A tryptophan on a strand of the target, a ketosteroid isomerase-like protein from Micromonosporaceae, lay where the first helix and the C-terminal tail of an 86-residue minibinder converged. All structures and binding outcomes described here were computed, not measured.

Target sequence: MPASTTVPAVTDSRELIERFNAAWLRGDLPALSAALDDDVVYRPNAWDGPAVAVHGRDAVVEVFAGQIGPGEGPDLGDVFASGDRVVCEWQWPPAADGTVLRGLDVYRIRDGRITTKDVYGKITAS

Starting binder sequence: GERKMTENEVNPIFFKLAGGPMKQMKKVWRTGAGEEAEAERKKIVDDYIKEVKKFLEENKDKIEPEVSFEELIEIKKIFLSNFLLF

Predicted starting complex, target first:
């Protein structure tokens, strides 16, 4: 083997999040779980009151299981990466009353696994 | 027998119980943010909390959380009330 070793299966943080998002949109819970660090922290959005963080792979997977489903994902926007941080923009199609849910997720990554998923959502009233 | 579940052991159970409610919340968000939708979301939360309370009552001798049962229930209420889709 050359002095430089091969990088992990996911070679950069952008690629990891793009693969994670693809797994989310297809409802692939095992792939989502495999992308998470054992001690991952999921910080869902908070509209009113303090955000309630979800700690640990098992608990986060149970929350994701309630969120995913075929055709149940948002439209994904741009993905920006800088080192071990990645930002993904997202937007849902307008609701029946014209309300648009949109936002961005901020990820931290270590050793090819997600350590934080932090959600910043907003509601746009039309 | 005598060992009680910690909060960390109980939380995944509550999140699994929240699966149906989360899907219902998503459906209601697709209708909008108006008064009827808000009332419907509040009902989903209230129904979920009834299930949380039932679980705690049925298992109170088997659980030792780090916070009071009242505080634990409030945390679960806040979680689902603020739930976002992605």
């Amino acid at each position: 083997m050359p002095a430089s070793t091969t990088v992990p299966a996911v070679t950069d943080s952008r690629e990891l999040i793009e693969r994670f998002n693809a797994a989310w949109l297809r409802g692939d819970l095992p792939a989502l779980s495999a992308a998470l660090d054992d001690d991952v922290v999921y910080r869902p959005n908070a509209w009113d009151g303090p955000a309630v963080a979800v700690h640990g792979r098992d608990a986060v997977v149970e929350v994701f299981a309630g969120q995913i489903g075929p055709g149940e994902g948002p439209d994904l926007g741009d993905v920006f990466a800088s080192g071990d941080r990645v930002v993904c923009e997202w937007q849902w199609p307008p609701a029946a009353d014209g309300t648009v849910l949109r936002g961005l997720d901020v990820y931290r990554i270590r050793d090819g696994r997600i350590t934080t998923k932090d959600v910043y959502g907003k509601i746009t009233a039309s | 027998g005598e060992r009680k579940m910690t909060e960390n052991e109980v939380n995944p159970i509550f999140f699994k119980l929240a699966g149906g409610p989360m899907k219902q919340m998503k459906k209601v968000w697709r209708t909008g943010a108006g008064e009827e939708a808000e009332a419907e979301r509040k009902k989903i939360v209230d129904d979920y909390i009834k299930e949380v309370k039932k679980f705690l009552e049925e298992n109170k001798d088997k659980i030792e959380p780090e916070v009071s049962f009242e505080e634990l229930i409030e945390i679960k209420k806040i979680f689902l009330s603020n739930f976002l889709l992605f």

That tryptophan, Trp92, touched binder Lys26 and Leu85. The binder's first helix also ran along target Ala59, Glu62 and Val63, its third helix covered target Val52, and its terminal Phe86 lay among target Trp24, Pro74, Leu76 and Trp90.

## Arg30 to Val

Arg30, in the binder's first helix, hydrogen-bonded to the target backbone at Pro93, Pro94 and Ala96. Its mutation to Val was a probable impairment to binding. Valine only grazed target Ala95 and Ala96, presumably because its short, nonpolar side chain could replace neither the reach nor the hydrogen bonds of arginine.

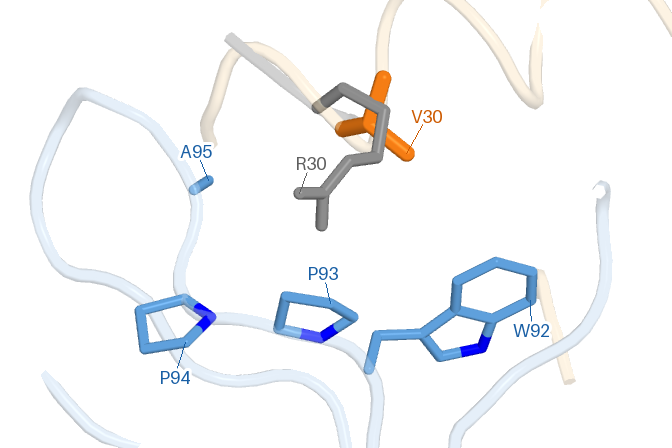
Arg30 to Val, with the old side chain in gray, the new one in orange, and target Trp92, Pro93, Pro94 and Ala95 in blue. Each close-up shows one of several predicted models, with close polar atoms joined by dashes; only those that persist from model to model count as bonds in the text.

## Leu85 to Val

Leu85, in the binder's tail, rested against target Trp92 and Leu101. Carrying Val there, the mutant was predicted to bind about as well as the starting design, which was retained. Valine kept only the Trp92 contact, suggesting that reaching Leu101 from here mattered little.

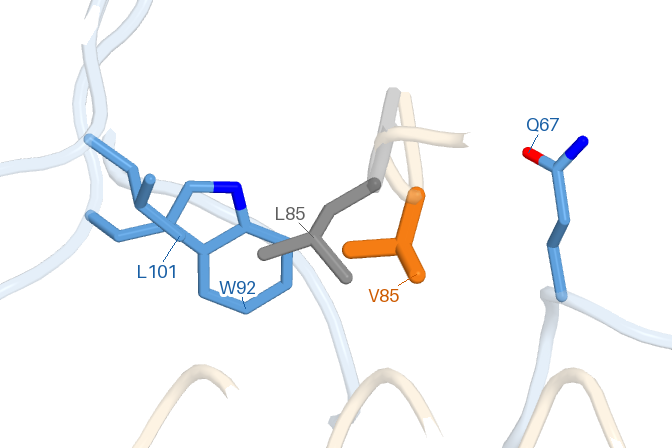
Leu85 to Val beside target Gln67, Trp92 and Leu101.

## Leu85 to Phe

The same leucine, between target Trp92 and Leu101, was next changed to Phe. Relative to the starting design, this mutant was predicted to bind better, and it was carried forward. The ring lay against Trp92, while binder Phe83 gained contacts with target Pro44 and Val63, and binder Lys23 hydrogen-bonded to the backbone of target Gly66. The benefit may have come from better seating of the surrounding interface.

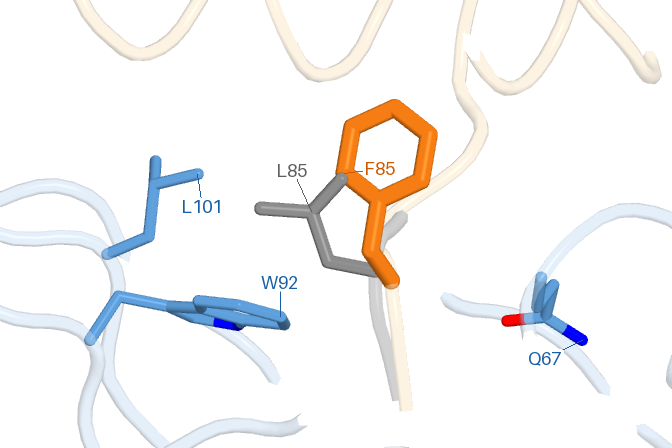
Leu85 to Phe beside target Gln67, Trp92 and Leu101.

## Thr31 to Ile and Leu84 to Tyr

Thr31 ended the binder's first helix, just brushing target Ala95 to Asp97, while Leu84 in the tail contacted target Asn45, Trp47, Trp90, Leu101 and Gly121. Mutating them to Ile and Tyr was expected to weaken binding. Ile31 formed a backbone hydrogen bond with Asp97, but Tyr84 retained only Asn45. The larger ring may have fitted poorly, although neither mutation was tested alone.

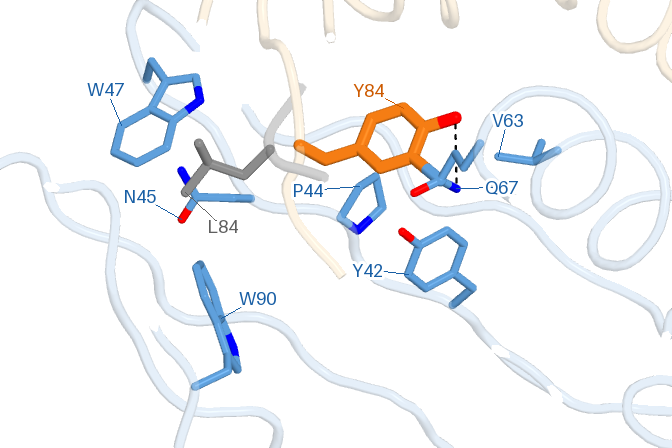
Leu84 to Tyr among target residues including Asn45, Trp47 and Trp90.

## Phe79 to Trp and Phe85 to Gln

Phe79, in the binder's third helix, covered target Pro44, Val52, Val54 and Val63, and binder Phe85 touched target Trp92. The predicted effect of Trp and Gln at these positions was a large impairment. The binder shifted, leaving Trp79 against target Gly66 and Gln85 against target Pro44, Asn45, Trp90 and Val119. Displacement from the valine patch was a plausible cause, though either mutation could have driven it.

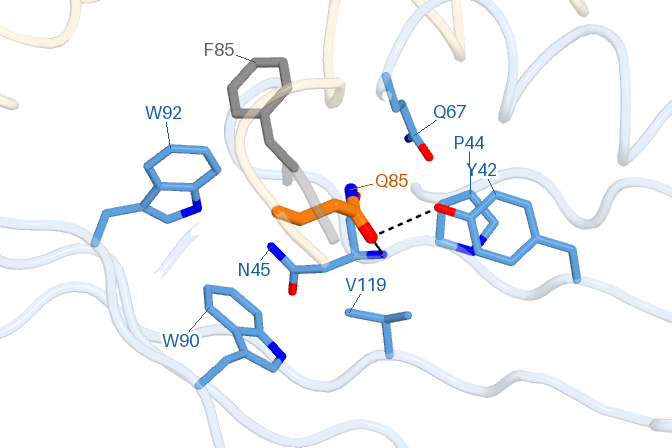
Phe85 to Gln with target Pro44, Asn45, Trp90, Trp92 and Val119.

## Phe15 to Asn and Leu84 to Pro

Phe15, in the binder's first helix, spanned target Val54, Ala59, Glu62 and Val63, and binder Leu84 lay by target Trp47 and Trp90. With Asn and Pro in their places, the mutant was modelled as a weaker binder than the best design so far. Asn15 scarcely reached Glu62, Pro84 met target Trp92 and Leu101, and binder Pro12 and Met22 lost contacts with the target helix. Removing the aromatic ring may have loosened the first helix.

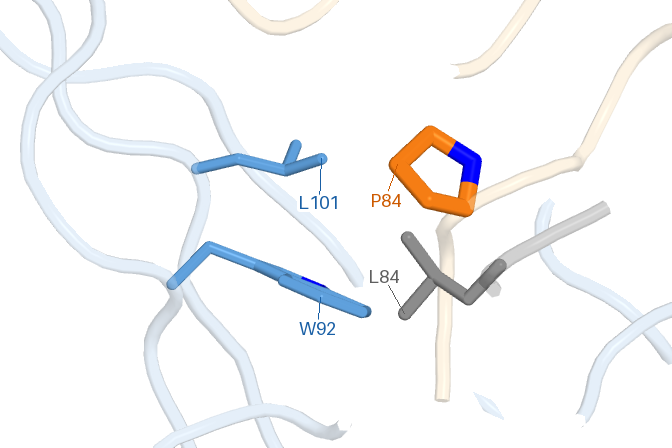
Leu84 to Pro near target Trp92 and Leu101, with the old binder overlaid on the new pose.

## Phe69 to Pro and Ile78 to Asn

In the binder's third helix, Phe69 made no lasting target contact and Ile78 leaned on target Pro50 and Val52. Compared with the best design so far, the Pro and Asn mutant was predicted to bind worse. Pro69 also lacked a stable contact, and Asn78 only skimmed the two target residues. Proline may have strained the helix, or the polar amide may have suited this nonpolar surface poorly.

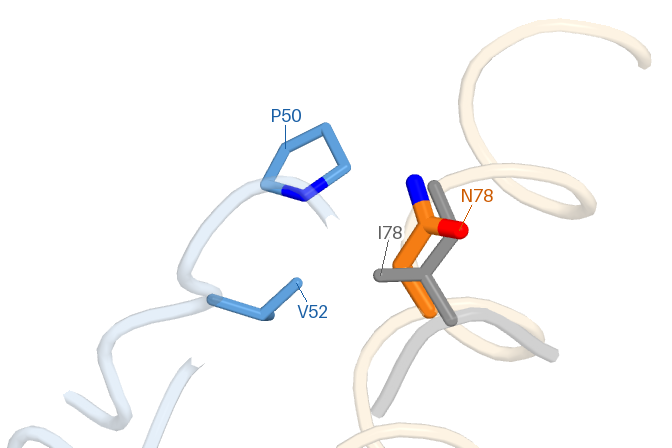
Ile78 to Asn beside target Pro50 and Val52.

## Met22 to Trp and Thr31 to Leu

In the binder's first helix, Met22 fitted against target Val63, Gly66 and Gln67, and Thr31 bordered the target loop around Ala96. Mutation to Trp and Leu was expected to weaken binding greatly. No reliable binding arrangement emerged, so contacts could not explain the result. Crowding of the target helix by the rigid indole was one possibility.

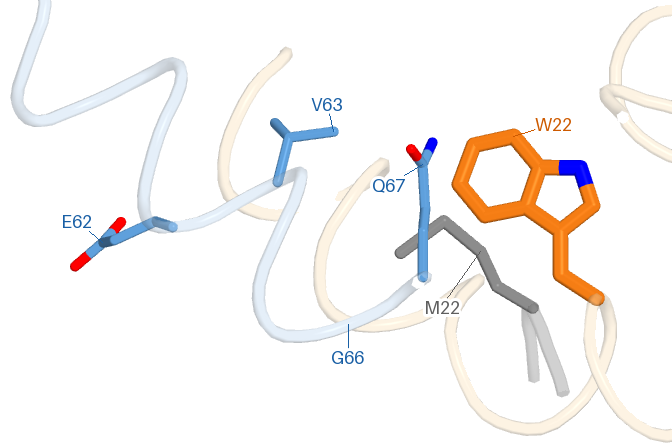
Met22 to Trp with target Glu62, Val63, Gly66 and Gln67.

## Lys26 to Ile

Lys26, in the binder's first helix, formed a salt bridge with target Glu72, hydrogen-bonded to the target backbone at Gln67 and Glu72, and lay against target Trp92. For Ile here, the prediction was a severe impairment. The mutant could not be placed on the target with confidence. Isoleucine lacks both the charge and the hydrogen-bond donor of lysine, so these polar interactions probably helped to position the binder.

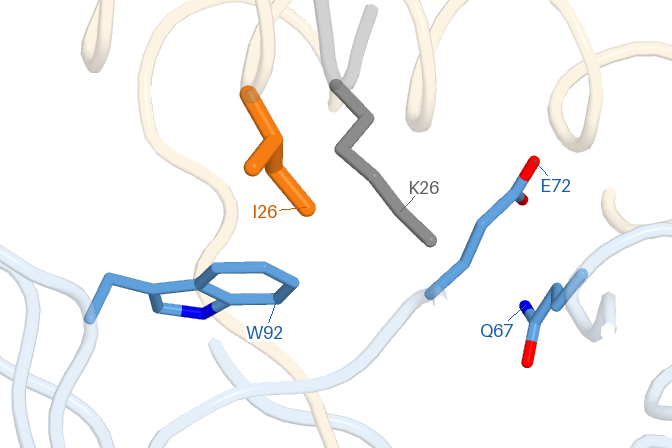
Lys26 to Ile with target Gln67, Glu72 and Trp92.

## Gly32 to Asp and Phe85 to Ile

Binder Gly32, in a loop, lightly touched target Ala95, Asp97 and Thr99, while binder Phe85 rested on target Trp92. Carrying Asp and Ile, the binder was predicted to be far weaker than the best design so far. Its placement was too uncertain to assign contacts. Repulsion from Asp97 or a poor fit of the branched isoleucine could have contributed.

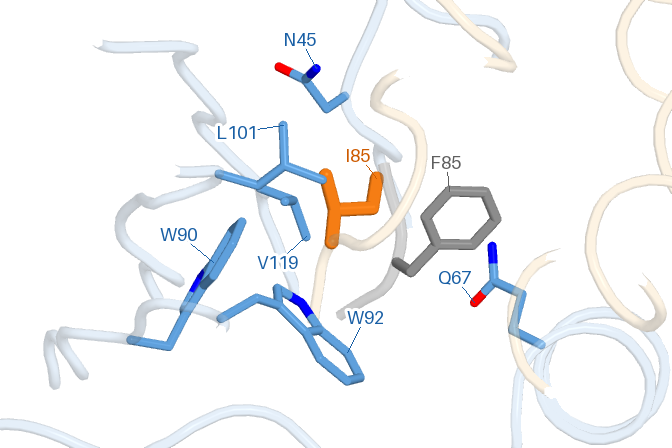
Phe85 to Ile among target residues including Trp90, Trp92 and Leu101.

## Lys16 to Arg and Gly32 to Met

Lys16, in the binder's first helix, hardly reached target Glu62, and binder Gly32 sat loosely by target Asp97. Relative to the best design so far, the Arg and Met mutant was predicted to bind better, and both mutations were kept. Arg16 lay against Glu62 and formed a salt bridge, whereas Met32 only grazed target Ala96. Binder Trp29 also gained contacts with target Trp92 and Ala95. The new charge pair was a likely contributor, but it was not tested separately.

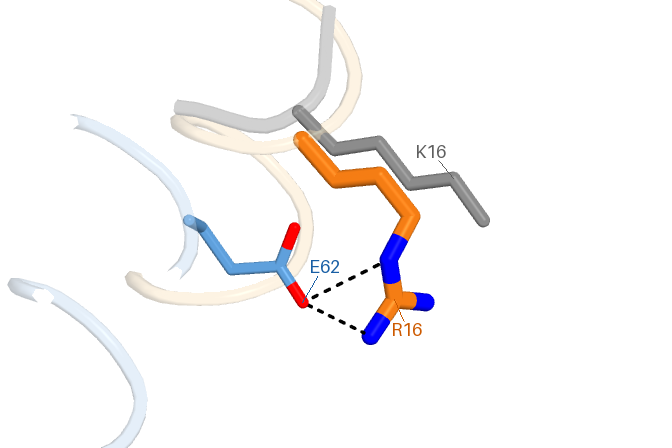
Lys16 to Arg beside target Glu62.

## Pro12 to Lys and Phe83 to Ser

Pro12, in the binder's first helix, contacted target Asp58 and Ala59, and Phe83 in the tail contacted target Tyr42, Pro44, Val63 and Gln67. Changing them to Lys and Ser was expected to weaken binding. Lys12 added a salt bridge with Asp58, but Ser83 held no consistent contact and binder Leu84 lost a backbone hydrogen bond with target Asn45. Rearrangement of the tail may have contributed, as may the loss of proline.

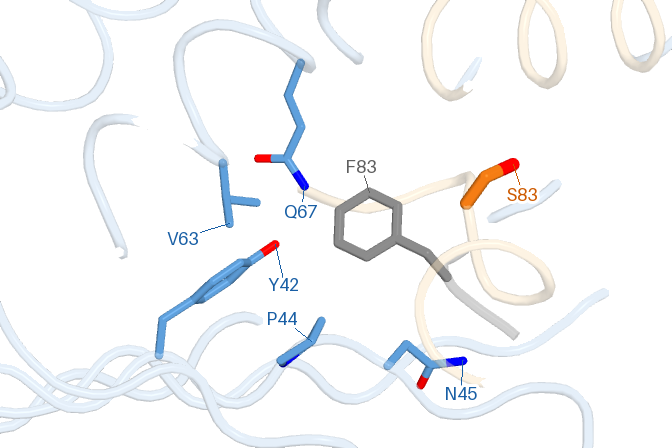
Phe83 to Ser with target Tyr42, Pro44, Asn45, Val63 and Gln67.

## Leu84 to Phe and Phe86 to Leu

In the binder's tail, Leu84 touched target Asn45, Ala46, Trp47 and Leu101, and Phe86 occupied the pocket formed by target Trp24, Pro74, Leu76, Trp90 and Asp105. Swapping the two residues gave a predicted impairment. Phe84 kept Trp47 and Leu101, while Leu86 kept only Trp90 and formed a backbone hydrogen bond to target Gln67. An underfilled pocket or excess bulk at position 84 could explain the loss.

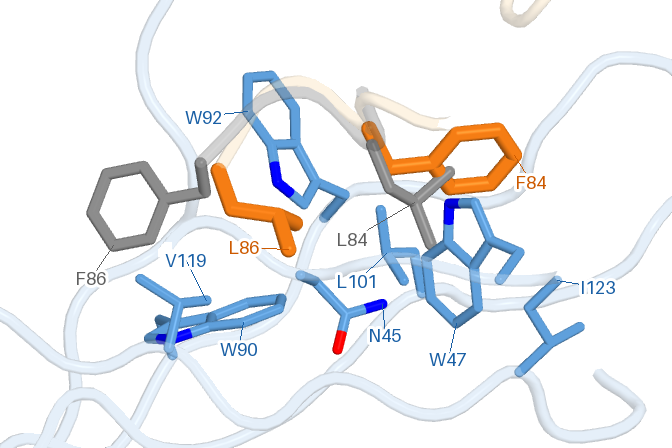
Leu84 to Phe and Phe86 to Leu with target Asn45, Trp47, Trp90 and Leu101.

## Pro12 to Arg and Asn82 to Glu

Binder Pro12 sat on target Asp58 and Ala59, and Asn82, ending the third helix, hydrogen-bonded to the target backbone at Trp47 and Pro50. With Arg and Glu, the binder was computed to be much weaker than the best design so far. Arg12 paired with Asp58, and Glu82 bonded to the target backbone at Ala46 and Trp47. However, binder Lys23, Trp29 and Arg30 each lost an interaction, suggesting that the new contacts came at the expense of the first helix's fit.

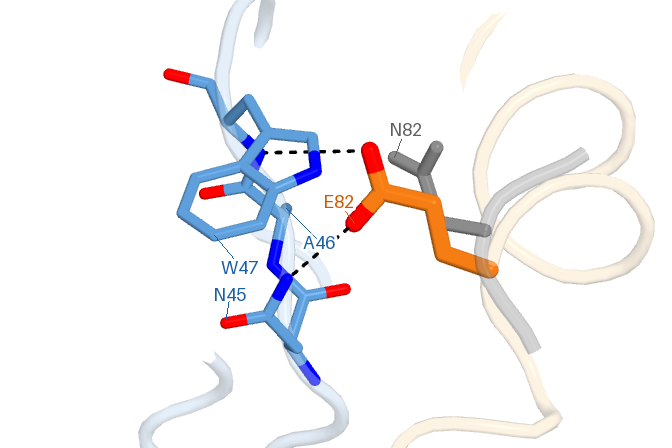
Asn82 to Glu near target Asn45, Ala46 and Trp47, with the old binder overlaid on the new pose.

## Phe15 to Tyr and Leu84 to Pro

Binder Phe15 covered target Val54, Ala59 and Val63, and binder Leu84 lay along target Asn45 to Trp47 and Leu101. Against the best design so far, the Tyr and Pro mutant was predicted to bind better, and both mutations were carried forward. Tyr15 kept the ring's contacts and added target Glu62, while Pro84 rested on Trp47. Pro84 had fared worse alongside Asn15, which pointed to the value of a ring at position 15, although the backgrounds differed.

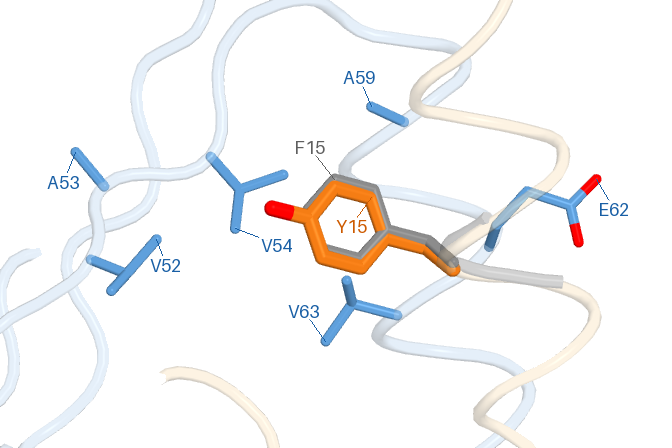
Phe15 to Tyr with target Val54, Ala59, Glu62 and Val63.

## Phe85 to Met and Phe86 to Met

Binder Phe85 touched target Trp92 and Leu101, and binder Phe86 filled the pocket by target Trp24 and Trp90. Mutating both to Met was expected to leave binding about as it was, and the phenylalanines were retained. Met85 moved to target Pro44, and Met86 contacted target Pro74, Trp90, Trp92 and Val119. Long, flexible nonpolar side chains apparently could stand in for the two rings.

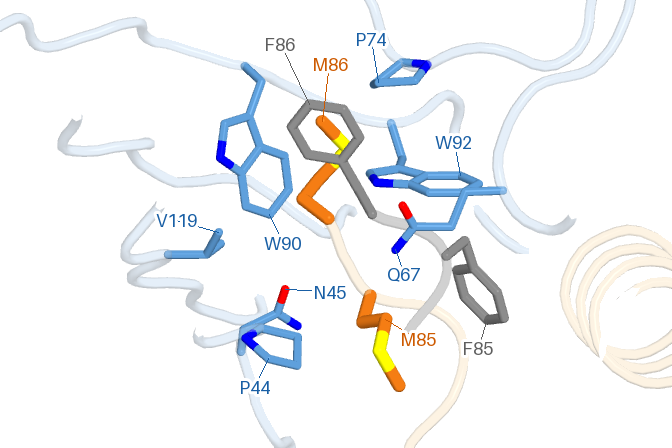
Phe85 to Met and Phe86 to Met with target Pro44, Pro74, Trp90, Trp92 and Val119.

## Ile75 to Glu and Phe83 to Ala

Ile75, in the binder's third helix, only brushed target Val52, while binder Phe83 lay against target Pro44, Val63 and Gln67. Glu and Ala at these positions gave a predicted improvement, and both were kept. Glu75 settled against Val52, Ala83 grazed target Trp47, and binder Asn82 gained hydrogen bonds with Trp47. The smaller residue may have let Asn82 approach the target loop, but the contacts did not fully explain the gain or separate the two mutations.

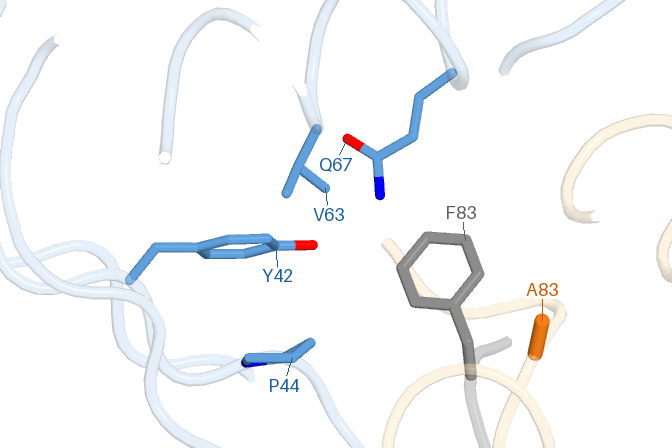
Phe83 to Ala with target Tyr42, Pro44, Val63 and Gln67.

## Tyr15 to Ile

Binder Tyr15 spanned target Val54, Ala59, Glu62 and Val63. Carrying Ile instead, the binder was predicted to be far weaker than the best design so far. Ile15 no longer reached Val54, and binder Pro12 lost its contact with target Asp58. The position seemed to need the reach of an aromatic ring, which hydrophobicity alone did not supply.

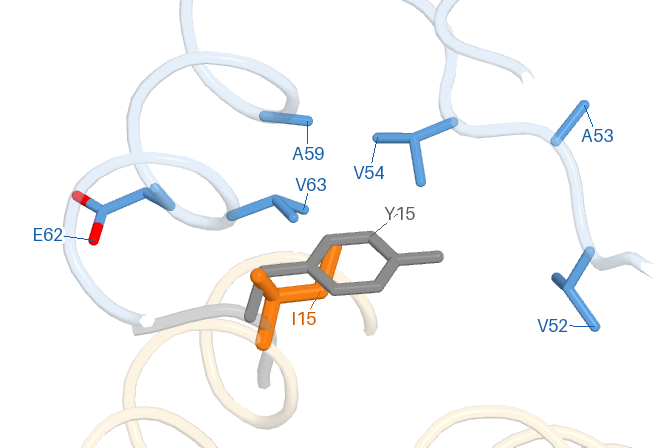
Tyr15 to Ile with target Val54, Ala59, Glu62 and Val63.

## The best design and the target's preferences

The best design overall combined Phe15 to Tyr, Lys16 to Arg, Gly32 to Met, Ile75 to Glu, Phe83 to Ala, Leu84 to Pro and Leu85 to Phe. It was predicted to bind far better than the starting design, and its interface was modelled with confidence.

Final binder sequence: GERKMTENEVNPIFYRLAGGPMKQMKKVWRTMAGEEAEAERKKIVDDYIKEVKKFLEENKDKIEPEVSFEELIEEKKIFLSNAPFF

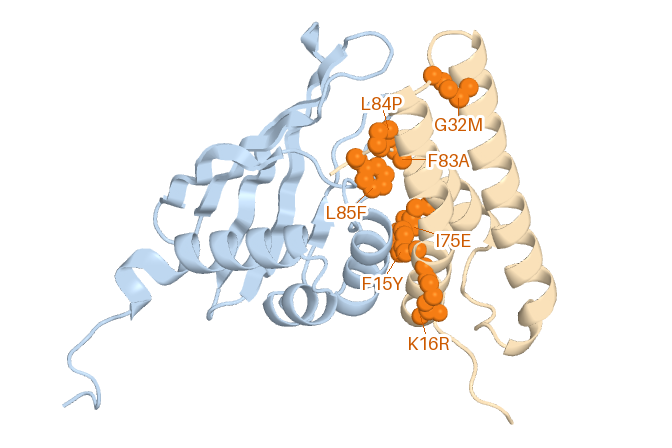
The final complex, with the target in pale blue, the binder in pale orange and the side chains that differ from the start as orange spheres.

On the binder's first helix, the predictions favored an aromatic ring at position 15 over target Val54 and Val63, Lys26 paired with target Glu72, and Arg30 beside the target loop around Ala96. Single mutations to branched nonpolar residues weakened predicted binding at all three. Paired mutations gave less direct support for Arg16 opposite target Glu62, for Met22 against the target helix, for nonpolar Ile78 and Phe79 over target Val52, and for Asn82 bonding to the backbone around target Trp47.

In the tail, the predictions favored compact Ala83 and Pro84 followed by large nonpolar residues at 85 and 86, where two methionines served about as well as two phenylalanines. They disfavored mutants carrying Trp at 22 or 79, an aromatic ring at 84, Gln or Ile at 85, a basic residue at 12, or an acidic residue at 32 or 82, although each of these was seen only alongside a second mutation.